# Exploring substitutions in a nanobody against a Bacteroidaceae DUF4160 protein

The target, a DUF4160 domain-containing protein from Bacteroidaceae: MPTVLDLFGLKFIIFTADRQPPHCHVKSSNGAAKFIIKDKVECVESTLKPKEQKLAEYVLEENLENIREAWKRIHGEF

The starting binder, a 125-residue nanobody: EVQLQASGGGFVQPGGSLRLSCAASGYPIEYLSMGWFRQAPGKEREFVSAIRVDRGGTTYYADSVKGRFTISRDNSKNTVYLQMNSLRAEDTATYYCAPADPRNWGPVEEFEDYWGQGTQVTVSS

In silico complex, binder last:
């Protein structure tokens, strides 16, 4: 389904059924996390390992515009 | 398996040119800021150049190489390049490519395990 990015064993996902506020799911073989997407990212739930958490935050911050565009494409507006 | 393979180094006279290549495998570089770093024997690794992930591909250079080196990327080949012109003896080093942290222009620590051996550039009169 709409995997936005797939890097280093982390899948960054925006589901078509997701609703406001804009957010991105991150899944790995070890856990999952949910990040709210505003002018920066905010982690609201996570079972990722510490290294995975830091990588997820780095990738999200580096790709924030792309994630916002993906949310808008999937849901019609940000 | 993730790997970063730098190549294109060699022996060159001062004023000469070389083009380095960095092929990434195991992940697409288009989603990361990428950088070139170098280390001469007995010295700390230092920043050379970086190219941002953004659409414009904003580039950054250490003062010592600005105007002489050009970083670029080809996302379709998953490769970053460093064109080095007007080479000087002080450019002699092993050159490495790695994801770069645009806040401090260091390599991103979490990716340290994926760096290769680098490529040697020797500039000698």

The target site combines hydrophobic residues (Leu5, Leu7, Phe8, Leu55, Tyr58, Val59) with polar helical residues, including Lys51, Lys54, Glu61, Glu62, Asn63 and Glu65. Numbering runs sequentially along each chain, without an antibody scheme.

Every structure and outcome here reflects a computational prediction, with nothing measured in a laboratory. Each variant is built on, and compared with, the best design so far.

## p.Ser33Tyr and p.Val53Ile

With p.Ser33Tyr in CDR1 and p.Val53Ile in CDR2, the modelled interface deteriorates. Both enlarge a binder side chain, but neither the starting design nor this variant can be placed reliably on the target, so contacts offer no explanation. The starting design stays.

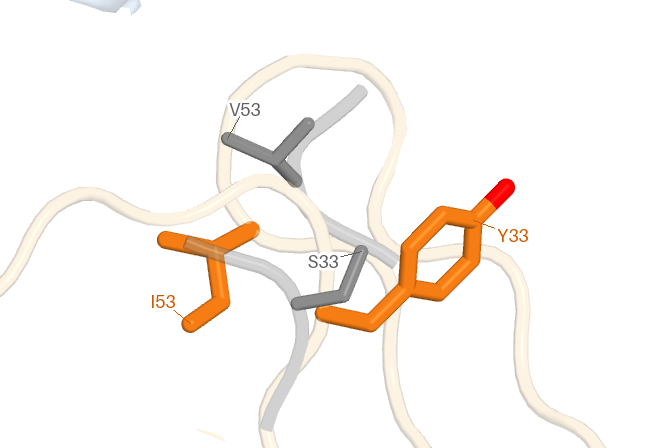
Substitutions p.Ser33Tyr and p.Val53Ile, with the old binder overlaid on the new pose, old side chains gray and new ones orange; target residues, otherwise blue, are too distant to appear. The close-ups each come from a single predicted structure, whose polar contacts are dashed; the text counts only contacts that most of the models share.

## p.Phe111Leu

The CDR3 substitution p.Phe111Leu is predicted to stabilize the complex. A credible binding arrangement emerges, with Leu111 against the target's Phe8 and Leu55. Leucine remains hydrophobic and may fit this patch more easily than a rigid ring. It is carried forward.

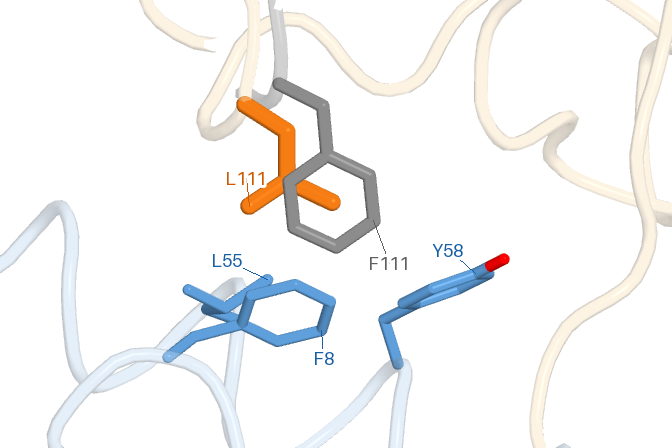
Substitution p.Phe111Leu beside target Phe8, Leu55 and Tyr58.

## p.Leu32Lys and p.Glu110Arg

Combining p.Leu32Lys with p.Glu110Arg makes the modelled interface deteriorate sharply. Binder Leu32 previously rests against target Phe8 and Tyr58, and Glu110 against Lys51, Lys54 and Leu55; now the binder's placement is uncertain. A charge in the aromatic patch could be costly, as could arginine beside lysines. Both are discarded.

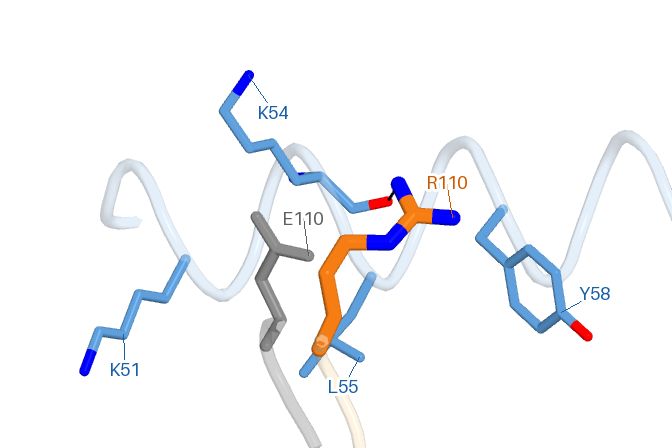
Substitution p.Glu110Arg with target Lys51, Lys54, Leu55 and Tyr58.

## p.Pro28Trp, p.Val53Asn, p.Asp54Asn and p.Ala100Phe

Together, p.Pro28Trp, p.Val53Asn, p.Asp54Asn and p.Ala100Phe are predicted to stabilize the complex greatly, and all are kept. Where Pro28 only grazes target Leu7, Trp28 lies against Phe8. Asn53 replaces valine's packing on target Glu62 with a hydrogen bond to that residue's backbone.

Binder position 54 still lacks a lasting contact, and position 100 keeps its backbone hydrogen bond to target Tyr58. Binder Tyr27 and Pro102 lose touch with Phe8 and Glu62, respectively. The aromatic packing and new hydrogen bond are plausible contributors, though neither is tested alone.

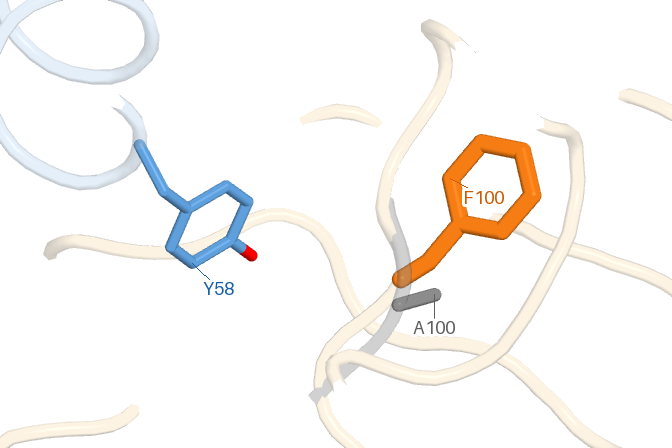
Substitution p.Ala100Phe next to target Tyr58.

## p.Trp28Phe, p.Glu30Arg, p.Phe100Ile and p.Glu112Lys

The set p.Trp28Phe, p.Glu30Arg, p.Phe100Ile and p.Glu112Lys is predicted to destabilize the complex and is dropped. The smaller Phe28 loses target Phe8, which binder Tyr27 meets again. Ile100 preserves the backbone bond, while positions 30 and 112 remain unengaged. Lost tryptophan packing may matter, but the charge reversals could also act at a distance.

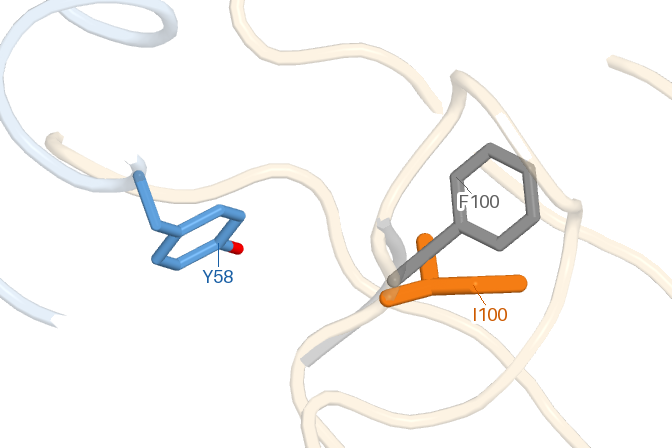
Substitution p.Phe100Ile next to target Tyr58.

## p.Glu112Ser

With p.Glu112Ser, the modelled interface is essentially unchanged. Neither side chain holds a steady target contact, suggesting that this CDR3 charge is dispensable. The best design so far keeps glutamate.

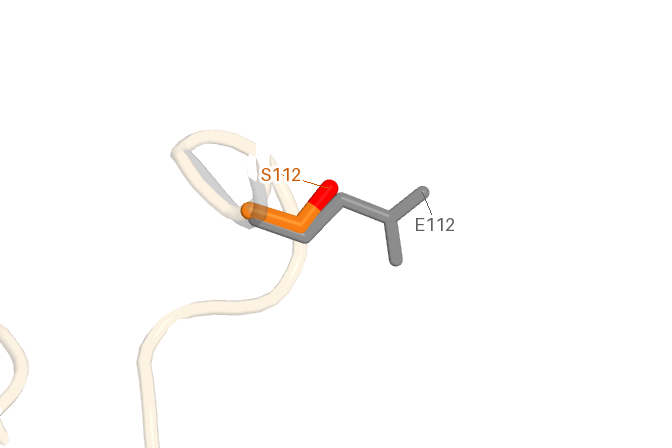
Substitution p.Glu112Ser, with no target residue near enough to draw.

## p.Arg55Gly

In CDR2, p.Arg55Gly makes little difference to predicted stability. Arg55 only brushes target Glu65 and Glu69, and glycine has no persistent contact. Despite the complementary charges, such a marginal encounter seems to contribute little. Arginine stays.

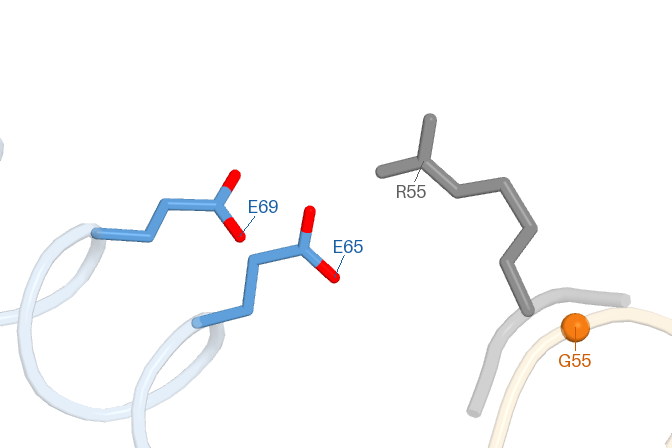
Substitution p.Arg55Gly with target Glu65 and Glu69.

## p.Tyr27Trp

On introducing p.Tyr27Trp, the modelled interface deteriorates. Tyr27 has no stable target contact at this stage, whereas Trp27 reaches target Phe8. That gain does not explain the decline, and it shows that an added contact need not help. Tyrosine is retained.

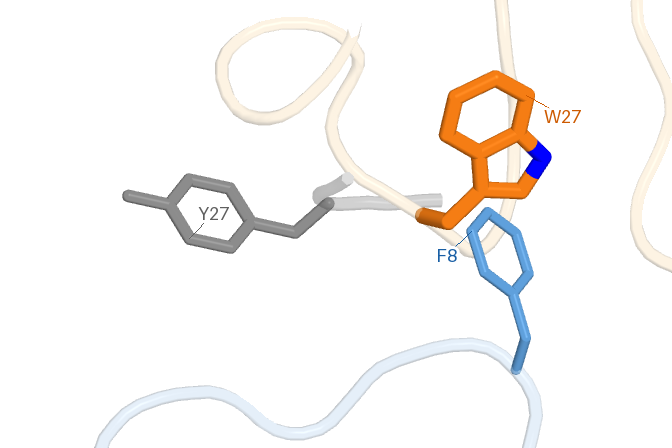
Substitution p.Tyr27Trp beside target Phe8.

## p.Arg52Lys, p.Asn53Lys, p.Phe100Tyr and p.Tyr114Trp

A variant carrying p.Arg52Lys, p.Asn53Lys, p.Phe100Tyr and p.Tyr114Trp is predicted to destabilize the complex severely. Lys52 loses arginine's salt bridge to target Glu62. Lys53 lies against Glu62 and Asn63 but gives up asparagine's hydrogen bond.

Tyr100 keeps the backbone bond, and Trp114 still meets target Phe8, although binder Trp28 no longer does. Weaker polar pairing at Glu62 and rearrangement around Phe8 are both possible causes. None of the substitutions is kept.

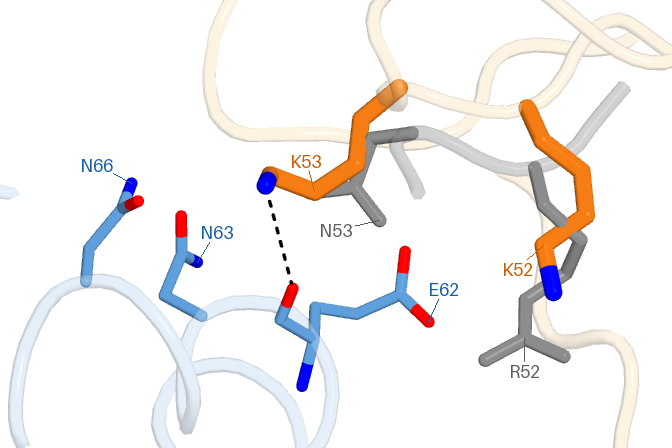
Substitutions p.Asn53Lys and p.Arg52Lys with target Glu62, Asn63 and Asn66.

## p.Gly106Glu

The substitution p.Gly106Glu leaves predicted stability about level. This CDR3 position engages the target with neither residue, and apparently has room for a charged side chain. The variant is not adopted.

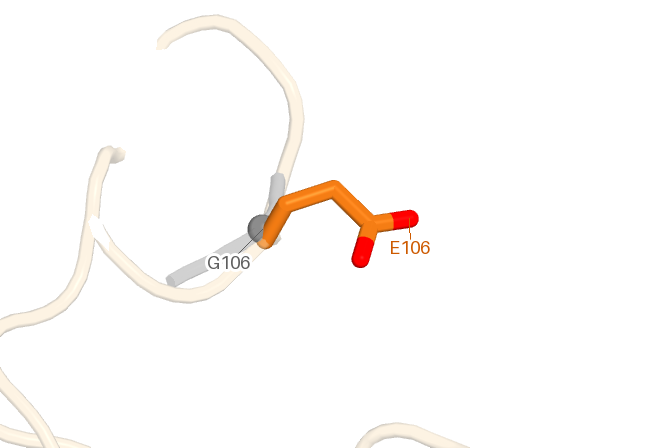
Substitution p.Gly106Glu, with no target residue within drawing range.

## p.Phe100Tyr

After p.Phe100Tyr, the modelled interface holds steady. Both residues bond to target Tyr58 through their backbone, which probably explains why an extra side-chain hydroxyl matters little. Phe100 remains.

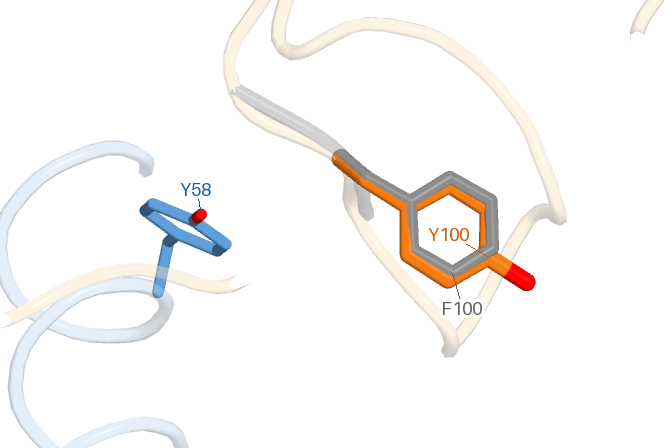
Substitution p.Phe100Tyr beside target Tyr58.

## p.Asn104Tyr and p.Gly106Glu

When p.Asn104Tyr accompanies p.Gly106Glu, the modelled interface improves, and both are carried forward. Neither position has a steady target contact before or after. Elsewhere, binder Tyr31 gains packing against target Asn63, and binder Arg103 against Glu61, suggesting an indirect effect on loop shape. Because p.Gly106Glu alone is neutral, the benefit probably comes from Tyr104 or from the pairing.

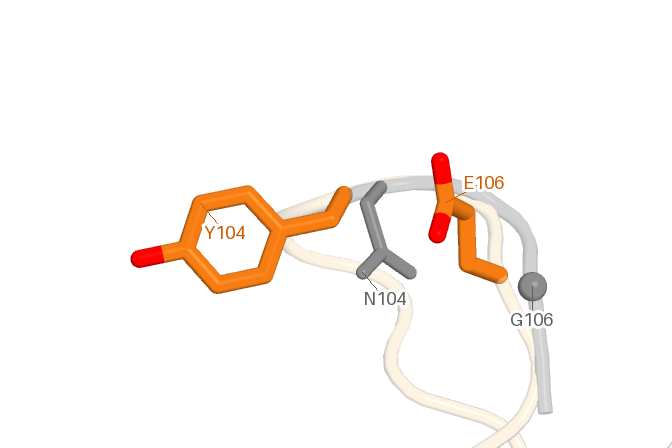
Substitutions p.Asn104Tyr and p.Gly106Glu, with no target residue close enough to show.

## p.Leu32Phe, p.Ser33Lys, p.Val108Met and p.Glu110Trp

Jointly, p.Leu32Phe, p.Ser33Lys, p.Val108Met and p.Glu110Trp are predicted to destabilize the complex strongly. In the best design so far, Leu32 contacts target Phe8 and Tyr58, Ser33 hydrogen-bonds to Tyr58 and Glu62, and Val108 leans on Tyr58. Binder Glu110 adds a salt bridge with Lys54 to its packing.

The variant has no dependable placement and is set aside. Every replacement is larger, so crowding may compound the loss of polar partners.

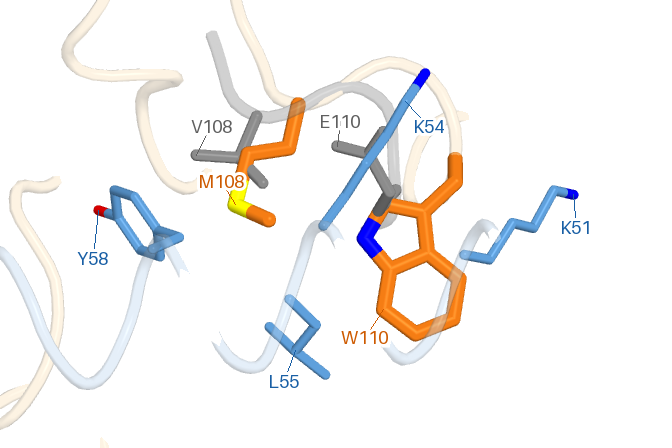
Substitutions p.Glu110Trp and p.Val108Met with target Lys51, Lys54, Leu55 and Tyr58.

## p.Phe100Tyr and p.Arg103Pro

Under p.Phe100Tyr and p.Arg103Pro, the modelled interface deteriorates greatly. Beforehand, Phe100 bonds to target Tyr58 and Arg103 rests on Glu61; afterwards, no convincing arrangement appears. Since p.Phe100Tyr alone is neutral in an earlier design, proline is the likelier cause: it removes the long side chain and constrains the CDR3 backbone. The pair is rejected.

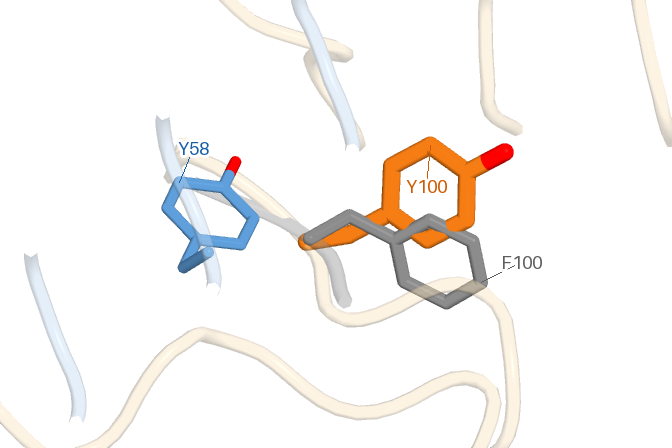
Substitution p.Phe100Tyr with target Tyr58.

## p.Trp28Pro, p.Asn54Asp, p.Phe100Gly and p.Glu106Arg

The combination of p.Trp28Pro, p.Asn54Asp, p.Phe100Gly and p.Glu106Arg is predicted to destabilize the complex substantially and is discarded. Pro28 loses target Phe8, which Tyr27 takes up. Positions 54 and 106 remain without steady contacts.

Gly100 preserves the backbone bond, but binder Asp101 and Arg103 lose their packing on target Tyr58 and Glu61, respectively. The missing tryptophan and a more flexible CDR3 could each contribute.

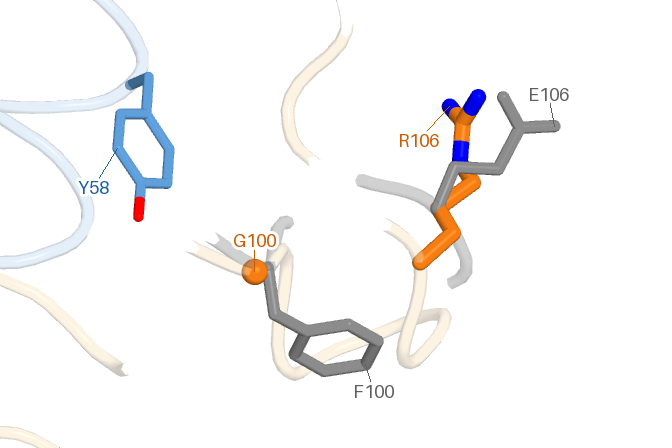
Substitutions p.Phe100Gly and p.Glu106Arg with target Tyr58.

## p.Tyr31Trp, p.Leu32Phe, p.Asp101Leu and p.Tyr114His

With p.Tyr31Trp, p.Leu32Phe, p.Asp101Leu and p.Tyr114His, the modelled interface deteriorates steeply. Tyr31 originally touches target Leu5, Leu7 and Asn63, with a backbone bond to Asn63, while the other three cover Phe8 and Tyr58 between them. The variant cannot be positioned with confidence and is dropped. Larger CDR1 side chains may not fit, though individual effects are unresolved.

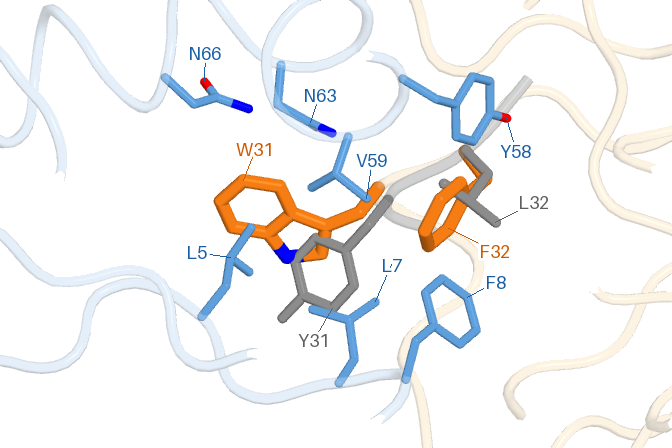
Substitutions p.Tyr31Trp and p.Leu32Phe among target Leu5, Leu7, Phe8, Tyr58, Val59, Asn63 and Asn66.

## p.Glu112Ser alongside Tyr104 and Glu106

In this background, p.Glu112Ser has no appreciable effect on predicted stability. Once again, neither residue engages the target steadily, and glutamate stays.

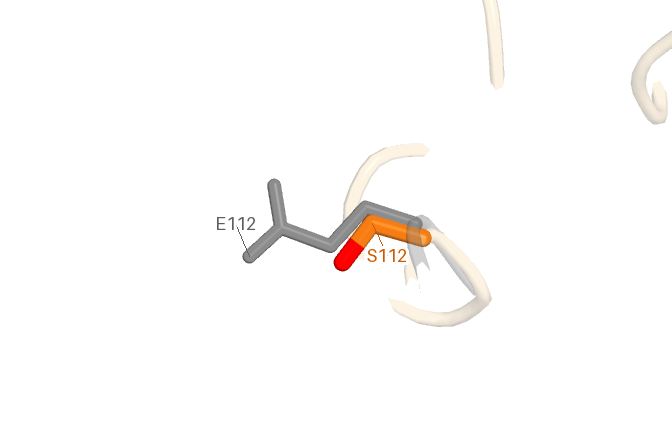
Substitution p.Glu112Ser, with the target too distant to draw.

## p.Tyr31Phe, p.Ser33Glu, p.Leu111Gly and p.Tyr114Phe

Introducing p.Tyr31Phe, p.Ser33Glu, p.Leu111Gly and p.Tyr114Phe is predicted to destabilize the complex severely, leaving no reliable placement. Glutamate replaces a hydrogen-bond partner of target Glu62 and may repel it. Glycine removes the side chain that meets target Phe8 and Leu55, and both contacting tyrosines lose their hydroxyls. Any of these could contribute, and none is kept.

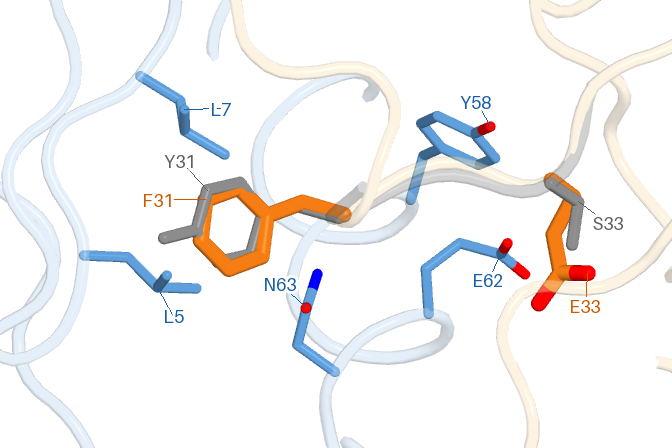
Substitutions p.Tyr31Phe and p.Ser33Glu, overlaid on the earlier design's pose, with target Leu5, Leu7, Tyr58, Glu62 and Asn63.

## The resulting design and what the predictions favor

The best design overall: EVQLQASGGGFVQPGGSLRLSCAASGYWIEYLSMGWFRQAPGKEREFVSAIRNNRGGTTYYADSVKGRFTISRDNSKNTVYLQMNSLRAEDTATYYCAPFDPRYWEPVEELEDYWGQGTQVTVSS

It carries p.Pro28Trp, p.Val53Asn, p.Asp54Asn, p.Ala100Phe, p.Asn104Tyr, p.Gly106Glu and p.Phe111Leu. Its modelled interface is greatly improved over the start and is predicted with moderate confidence.

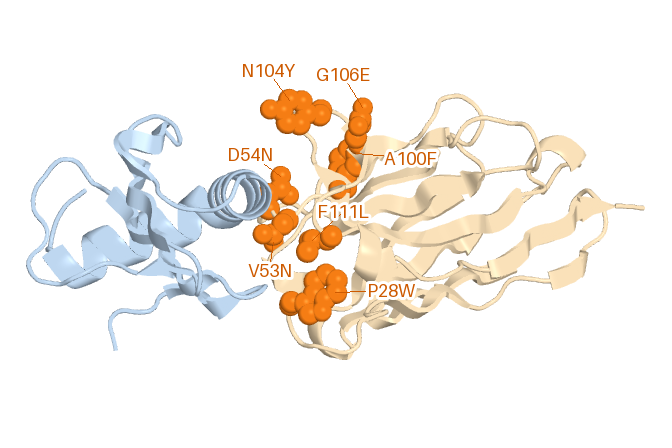
The whole final complex, with the target pale blue, the binder pale orange and side chains that differ from the start as orange spheres.

The predictions favor well-fitted hydrophobic cover for the target's Phe8, Leu55 and Tyr58, supplied by binder Trp28, Leu32, Pro99, Val108, Leu111 and Tyr114, with Tyr31 reaching Leu5 and Leu7. Leucine over phenylalanine at 111 is the only gain isolated by a single substitution; most other preferences are inferred from groups.

Around this patch, they favor matched polar partners: small Ser33 and hydrogen-bonding Asn53 for target Glu62, and acidic Glu110 for Lys54. Binder Arg103 rests on Glu61. Arg55 forms a salt bridge with target Glu65 in the final model, although its removal from an earlier design is neutral. Binder position 100 bonds through its backbone and accepts phenylalanine or tyrosine where tested alone, while the Tyr104 and Glu106 pair seems to help indirectly.

The predictions disfavor tryptophan at binder position 27, along with combinations that add bulk or charge at 32 and 33, remove the acid at 110, shrink Trp28, put lysines at 52 and 53, or introduce proline at 103 or glycine at 100 or 111.